Student: The target is a DUF5648 domain-containing protein from Lactobacillales.
Target sequence: MRRTFKTLSALVVAVASVLFLNRSPVAAEGFELPEKHDYIERLYNPNTGEHLYTPSSFEAATLRNLGWKGEGNAWAIPDMNTLVDGRPNVSRLYNPNTGDHHYTADLNEESYLVSVGWERDFISFPTAGNEGAPVYRLYNPNVKVGSHHYTLDSNERAHLIAVGWKDEGVAFNAYPL
Starting binder sequence: MKIELTEEQMEKVIEILEKADNAEGDKKESGEKIRSDLEEILEAVENGDEEAYEKLKALLRLI

In silico complex, binder last:
């Protein structure tokens, strides 16, 4: 049973990755990326099944060189060097007991996770505030690492739900590609 | 302020550097960039830059 789920998850990720990588970047109709913007790269660890999201080109390049699979840009974000008043940042949190990561723009969720032993790993990036498109969060209760998946892609969201991930709704907004 | 890497952290830094230095073909330029960036980060950590240390720590936890 557990091996079947892991094999299915690997197939799902591979299929979604091909669809994601083979699609031309298409901004939402009527949305134009600001002149200054940054990207969040998604990486996949084939050994653990974890998807990692990072604004750091150094982190992404290092992980690719160590065997993580680069899955391209997951979404765009406001330029990290520009102060954007009133927009929350997404914080990346690390669980030292499991090795899992969690991404949240909700300060109450962040505070709760810290109170139960998660640590901020000081990787953060701005949300698009009220602009852009929703990034959906999906939860797999059957794993300890890579328990959450984040995506702009409604087809990927629907597929993950169909294979048993729990839909946790909109995590934050980001610039569509 | 003095920031020292643990033995485990240093072993992971060495692993990154070895893998970067052994990159071949079309990955050689990327490996050289990884080494250069890591050296800059390590210098910042040696000079007491706590933000650089925390970001390095976050990376090393992924290895």
């Amino acid at each position: 049973m557990r091996r079947t789920f892991k094999t299915l998850s690997a197939l799902v990720v591979a299929v979604a990755s091909v669809l994601f990588l083979n699609r031309s970047p298409v901004a939402a109709e009527g949305f134009e990326l600001p002149e200054k913007h940054d990207y969040i790269e998604r990486l996949y660890n084939p050994n653990t099944g974890e998807h990692l999201y990072t604004p750091s080109s150094f982190e992404a390049a290092t992980l690719r060189n160590l065997g993580w699979k680069g899955e391209g840009n997951a979404w765009a974000i406001p330029d990290m060097n520009t102060l954007v008043d009133g927009r929350p940042n997404v914080s990346r949190l690390y669980n030292p007991n499991t090795g899992d990561h969690h991404y949240t723009a909700d300060l109450n969720e962040e505070s709760y996770l810290v109170s139960v032993g998660w640590e901020r790993d000081f990787i953060s990036f701005p949300t698009a505030g009220n602009e852009g498109a929703p990034v959906y969060r999906l939860y797999n209760p059957n794993v300890k690492v890579g328990s959450h998946h984040y995506t702009l892609d409604s087809n990927e969201r629907a597929h993950l739900i169909a294979v048993g991930w729990k839909d946790e709704g909109v995590a934050f907004n980001a610039y569509p590609l | 302020m003095k920031i020292e890497l643990t033995e485990e952290q240093m072993e992971k830094v060495i692993e990154i550097l070895e893998k970067a230095d052994n990159a071949e073909g079309d990955k050689k330029e990327s490996g050289e960039k990884i080494r250069s960036d890591l050296e800059e980060i390590l210098e910042a950590v040696e000079n007491g830059d706590e933000e650089a240390y925390e970001k390095l720590k976050a990376l090393l936890r992924l290895i």
All structures and all shifts in binding discussed here are computed, not measured. Give me a call on the first mutant, M1→Q in the leading loop with A58→S on helix 3: keep, cut, or indifferent?

Tutor: Keep; predicted binding improves, and both substitutions enter the parent. The binder's A58 only rests against the target's D121. S58 hydrogen-bonds to D121 and to the backbone of F122, and touches F122 as well. A small hydroxyl probably suits this polar edge. Residue 1 has no steady contact before or after, so its share is unclear.

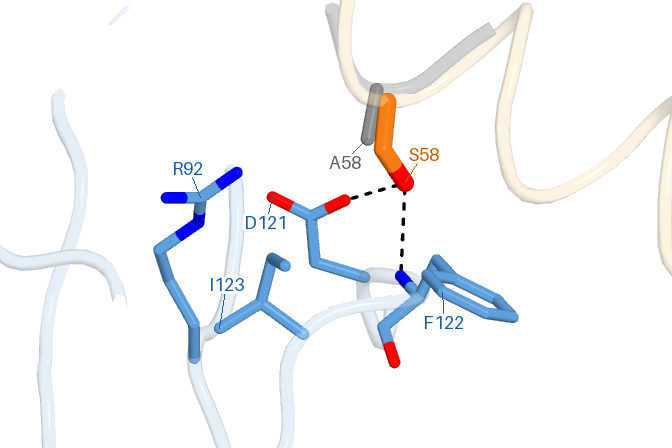
Close-up of A58→S near target residues R92, D121, F122 and I123, with the old side chain gray, the new one orange and the target blue. Each close-up shows one of several predicted models, with close polar atoms joined by dashes; the text counts only contacts that most of the models share.

Student: Next, M10→K and E15→Y, both on helix 1. Up, down, or flat?

Tutor: Up, by prediction, so the parent takes both. E15 lies against the target's L66, and Y15 does the same. My inference is that an aromatic ring suits a nonpolar leucine better than a charged acid does. Neither M10 nor K10 makes a steady contact, but the pair was tried together, so the credit can't be assigned.

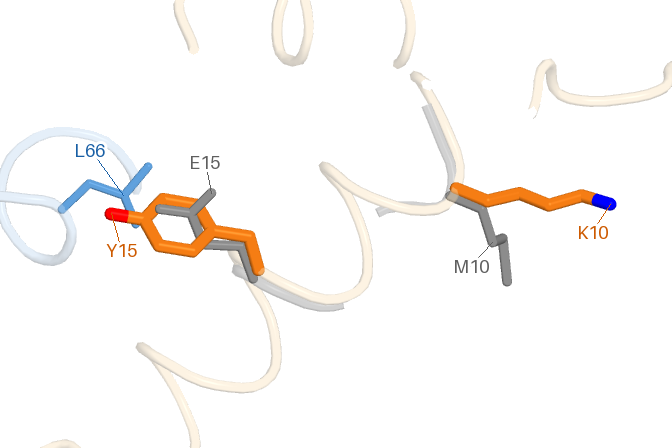
Close-up of E15→Y and M10→K, with target residue L66.

Student: Does the mutant with L38→D on helix 2 and E51→D on helix 3 represent an improvement?

Tutor: No, a large predicted regression; the parent stands. There, L38 sits on the target's F58 and E51 on F122. With the substitutions, the model no longer settles on a binding arrangement, so there are no new contacts to read. Putting a charge where leucine met an aromatic ring is the likelier fault, since E51→D keeps its charge, but the two aren't separated.

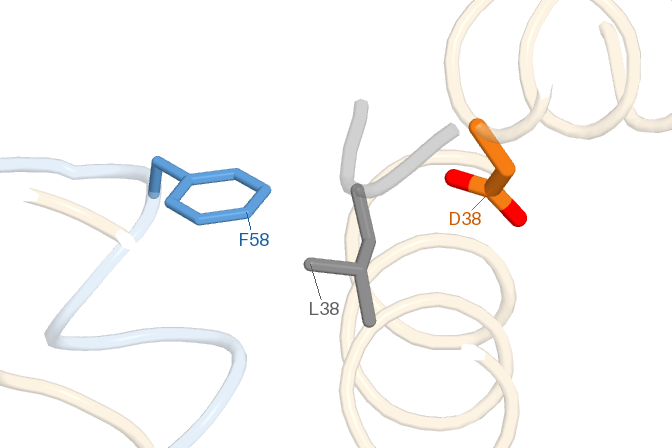
Close-up of L38→D, with target residue F58.

Student: Compared with the parent, does I34→L on helix 2 plus L59→M on helix 3 improve binding?

Tutor: No, predicted binding declines sharply, and neither is kept. L34 gives up the target's A61 and picks up F58, while still touching T62 and N65. M59 holds F58, E59 and T62 as L59 did. Elsewhere, K19 loses its backbone hydrogen bond to N65, and R61 loses both its salt bridge with D121 and its hydrogen bond to R120's backbone. Both swaps stay nonpolar, so a poorer fit of shape is my best inference.

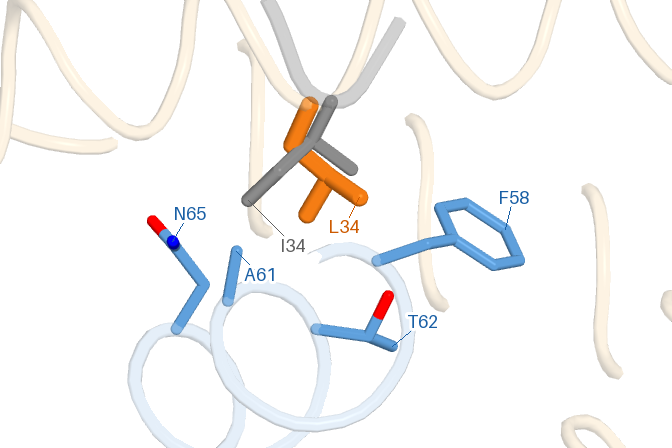
Close-up of I34→L, with target residues F58, A61, T62 and N65.

Student: Give me a call on I41→L, helix 2, with R61→M, helix 3: keep, cut, or indifferent?

Tutor: Cut; predicted binding worsens. L41 only grazes F58, where I41 sat firmly. M61 still touches the target's Y94, and D121 too, but it can't replace R61's salt bridges with E119 and D121 or its hydrogen bond to the backbone of R120. Lost charge pairing may contribute, as may the weaker contact at 41. The parent is unchanged.

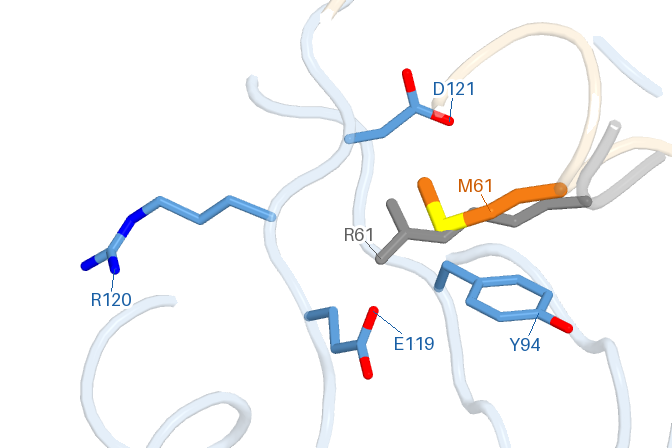
Close-up of R61→M, with target residues Y94, E119, R120 and D121.

Student: And D37→W on helix 2 with S58→K on helix 3: up, down, or flat?

Tutor: Down, and by a lot, in the predictions. The parent, which stays, has D37 against F58 and S58 bonded to D121 and F122's backbone. The mutant yields no trustworthy arrangement. Lysine's charge ought to tolerate D121, so I suspect bulk: both newcomers are much larger than what they replace. Which one does the damage is unknown.

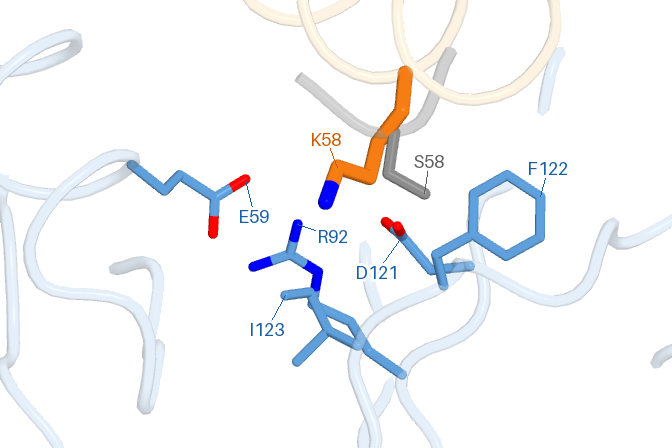
Close-up of S58→K, with target residues E59, R92, D121, F122 and I123.

Student: Is the mutant with A23→G, in the loop after helix 1, and I34→K, on helix 2, an improvement?

Tutor: No, it's a large regression by prediction, and the parent carries on. K34 gains a hydrogen bond to N65 but leaves A61 and T62, which I34 covered. G23 loses A23's slight touch on N65, and K19's backbone hydrogen bond to N65 goes too. Presumably one new polar bond doesn't repay the nonpolar contact given up at 34.

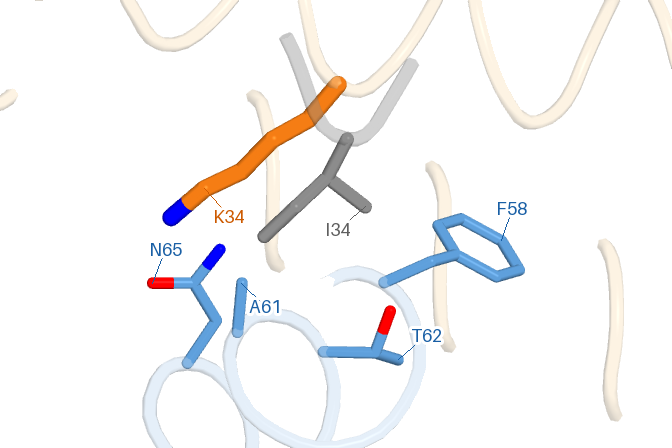
Close-up of I34→K, with target residues F58, A61, T62 and N65.

Student: Suppose Y15→E and S58→A put back the starting residues at those positions. Does that improve on the parent?

Tutor: No, predicted binding declines, so the parent keeps Y15 and S58. E15 merely brushes L66. A58 falls back to resting on D121, without the serine's hydrogen bonds or its contact with F122. L62 does regain W68, while R61 loses its hydrogen bond to R120's backbone. The missing hydroxyl and ring plausibly both matter, which fits the earlier gains, but this mutant can't divide the loss.

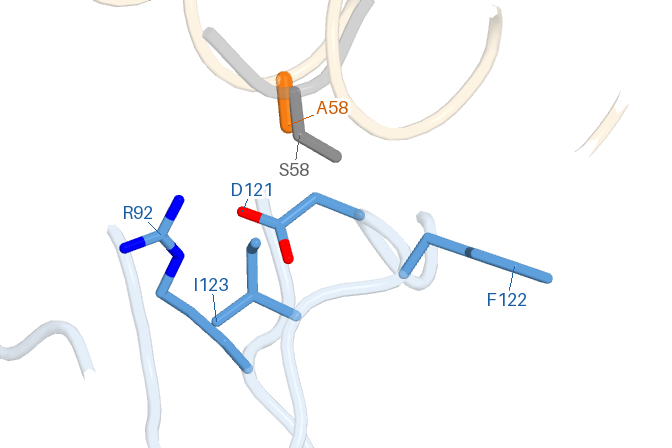
Close-up of S58→A, with target residues R92, D121, F122 and I123.

Student: V45→I on helix 2 with K55→E on helix 3: keep, cut, or indifferent?

Tutor: Keep; predicted binding improves, and the parent now has I45 and E55. The contacts don't really say why. Residue 45 touches nothing steadily in either version, and E55 rests on F122 just as K55 did. L62 regains W68, yet R61 loses its salt bridge with D121 and its hydrogen bond to R120's backbone, keeping only the bridge to E119.

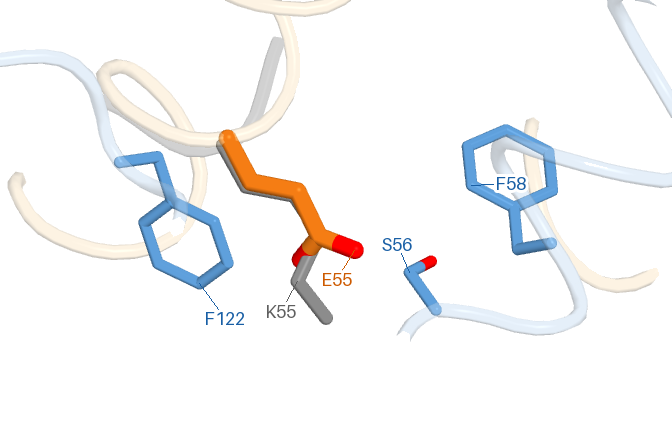
Close-up of K55→E, with target residues S56, F58 and F122.

Student: Now I16→V on helix 1 and E55→Q on helix 3. Up, down, or flat?

Tutor: Flat, by prediction, so the parent stays as it is. V16 still covers T62, and Q55 still lies on F122. R61 recovers its salt bridge with D121, with no visible payoff. Valine is nonpolar like isoleucine, and the result hints that residue 55 doesn't need a negative charge.

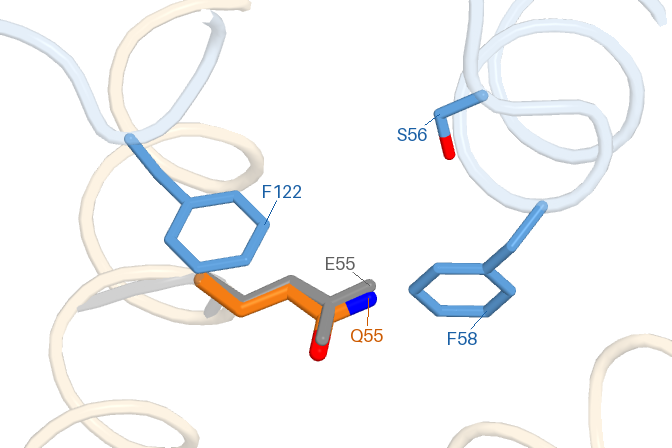
Close-up of E55→Q, with target residues S56, F58 and F122.

Student: Does S30→N with I34→M, both on helix 2, represent an improvement?

Tutor: No, the predicted regression is large, and the parent holds. N30 looks good in isolation: S30 barely reached A61, while N30 packs there and hydrogen-bonds to its backbone. But M34 loses A61, keeping T62 and N65, and K19's backbone hydrogen bond to N65 disappears. Methionine is longer and more flexible than isoleucine, so it may fit this spot less well.

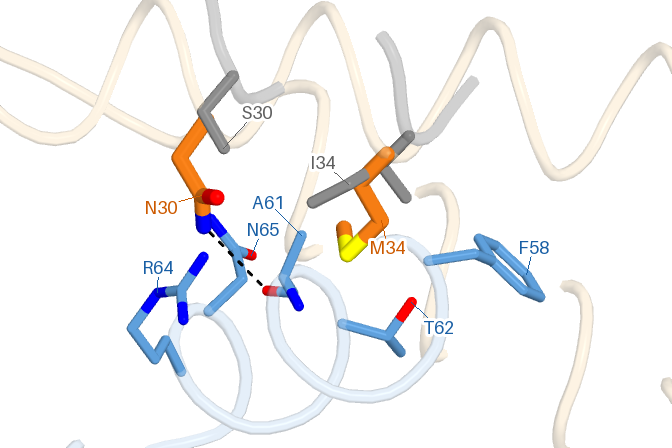
Close-up of I34→M and S30→N, with target residues F58, A61, T62, R64 and N65.

Student: Against the parent, does L59→I plus L62→K, both on helix 3, improve binding?

Tutor: No, predicted binding declines; both are dropped. K62 gains salt bridges with E59 and D121 and a hydrogen bond to H101, but it loses W68 and comes near the like-charged R92. I59 no longer reaches T62. S58 shifts its hydrogen bonding from F122's backbone to R92 and D121's backbone, and R61 regains D121. I infer that the new charge pairs don't make up for leucine's nonpolar contact.

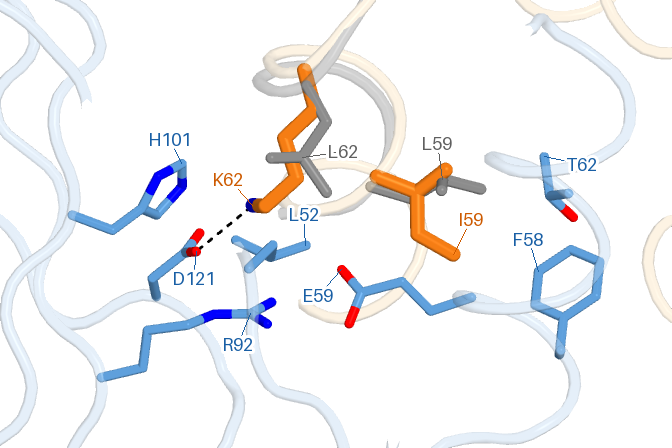
Close-up of L62→K and L59→I, with target residues L52, F58, E59, T62, R92, H101 and D121.

Student: What's your call on R61→T with L62→Q, neighbors on helix 3: keep, cut, or indifferent?

Tutor: Cut; predicted binding worsens greatly. In the parent, which remains, R61 covers Y94 and pairs with E119, while L62 lies among L52, E59, L63, W68 and H101. The mutant gives no dependable arrangement to inspect. Polar glutamine is probably a poor stand-in for leucine there, though losing the arginine could add to the harm.

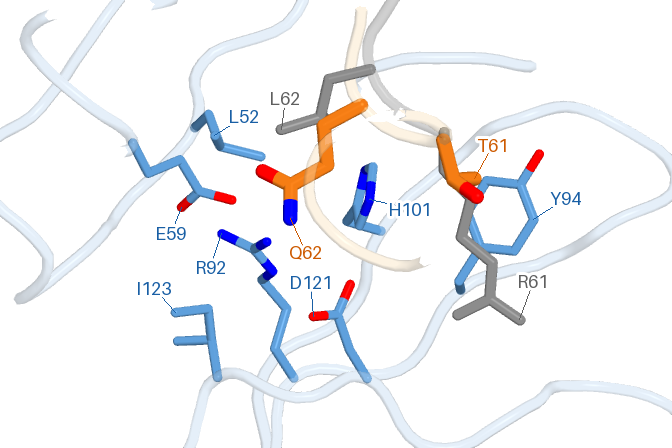
R61→T and L62→Q laid onto the earlier design's pose, with target residues L52, E59, R92, Y94, H101, D121 and I123.

Student: A20→M on helix 1 and E55→M on helix 3: up, down, or flat?

Tutor: Flat in the predictions, and the parent is retained. M20 packs on N65 and L66, where A20 only grazed N65, but Y15 loses L66. K19's backbone hydrogen bond to N65 gives way to one from K27, which also packs there, and S30 bonds to N65 too. M55 stays on F122. Gains and losses appear to offset each other.

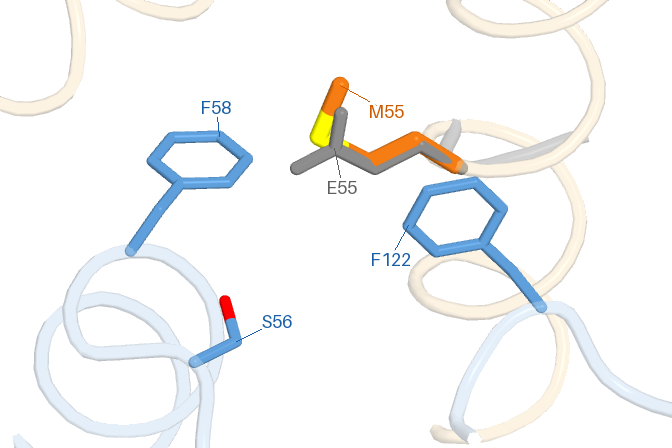
Close-up of E55→M, with target residues S56, F58 and F122.

Student: Would R61→L and L62→S, again on helix 3, be an improvement?

Tutor: No, a large regression is predicted, so the parent stands. L61 keeps Y94 but not the salt bridge with E119. S62 just skims L52, L63, W68 and H101, and loses E59. S58 trades F122's backbone for R92, while L59 gains L63. Serine is probably too small and polar to fill leucine's place, though the change at 61 came with it.

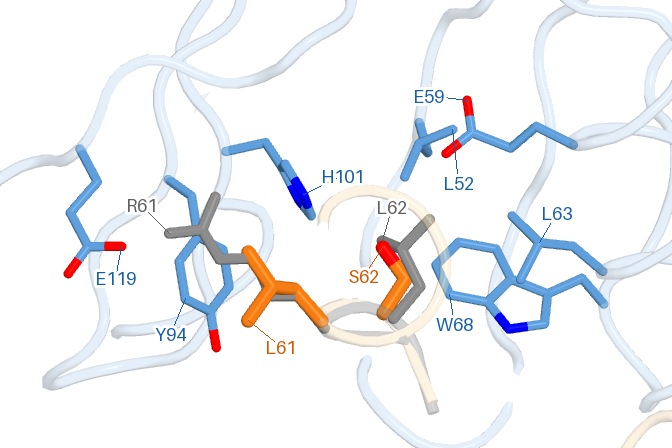
Close-up of L62→S and R61→L, with target residues L52, E59, L63, W68, Y94, H101 and E119.

Student: Compared with the parent, does E51→L with R61→V, both on helix 3, improve binding?

Tutor: No, predicted binding is on a par, and the parent doesn't change. L51 grazes F122 much as E51 did. V61 keeps Y94 but loses the salt bridge with E119, which the binder's K57 now forms instead. That may be why losing the arginine costs so little here. L59 also gains L63.

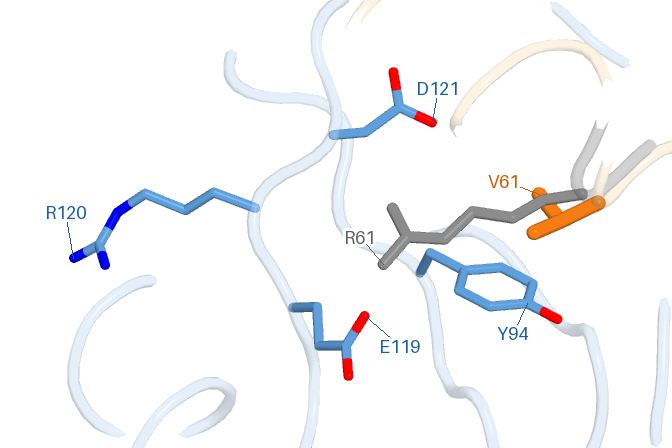
Close-up of R61→V, with target residues Y94, E119, R120 and D121.

Student: So which design comes out best?

Tutor: The parent since V45→I and K55→E, which also carries M1→Q, M10→K, E15→Y and A58→S. It is predicted to bind far better than the start.
Final binder sequence: QKIELTEEQKEKVIYILEKADNAEGDKKESGEKIRSDLEEILEAIENGDEEAYEELKSLLRLI

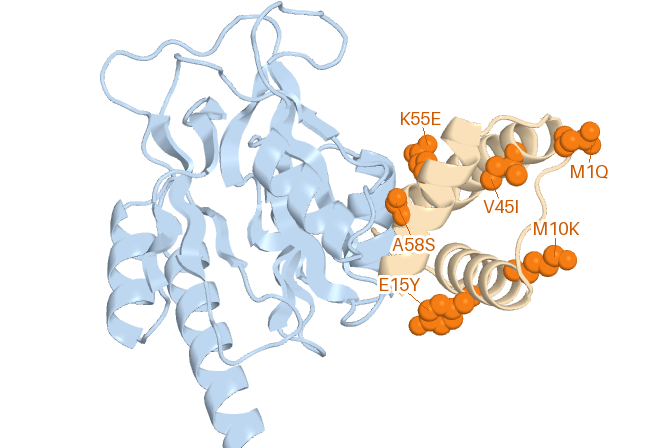
The whole final complex, target pale blue and binder pale orange, with side chains that differ from the start as orange spheres.

Student: What does this target want from a binder?

Tutor: The predictions favor a nonpolar core. Keep isoleucine at 34, over A61, T62 and N65: leucine, methionine and lysine each came with a large loss, though always alongside another substitution. Keep leucine at 62, among L52, L63, W68 and H101; lysine, glutamine and serine all accompanied losses. Nonpolar side chains also suit 38 and 41, against F58, and 59, which adds E59 and T62. Avoid an acid at 38.

At the edges, needs differ. Position 58 favors a small hydroxyl that can bond to D121 and F122's backbone; alanine loses those bonds, and lysine may be too bulky. Tyrosine looks better than glutamate at 15, beside L66. Position 55 is forgiving: glutamate, glutamine and methionine score alike in context. Arginine at 61 pairs with E119, but its value is uncertain, since valine was tolerated when K57 took over that pairing. Above all, don't trade nonpolar contact for a new hydrogen bond or salt bridge and assume a gain: at 34 and 62, the predictions went the other way.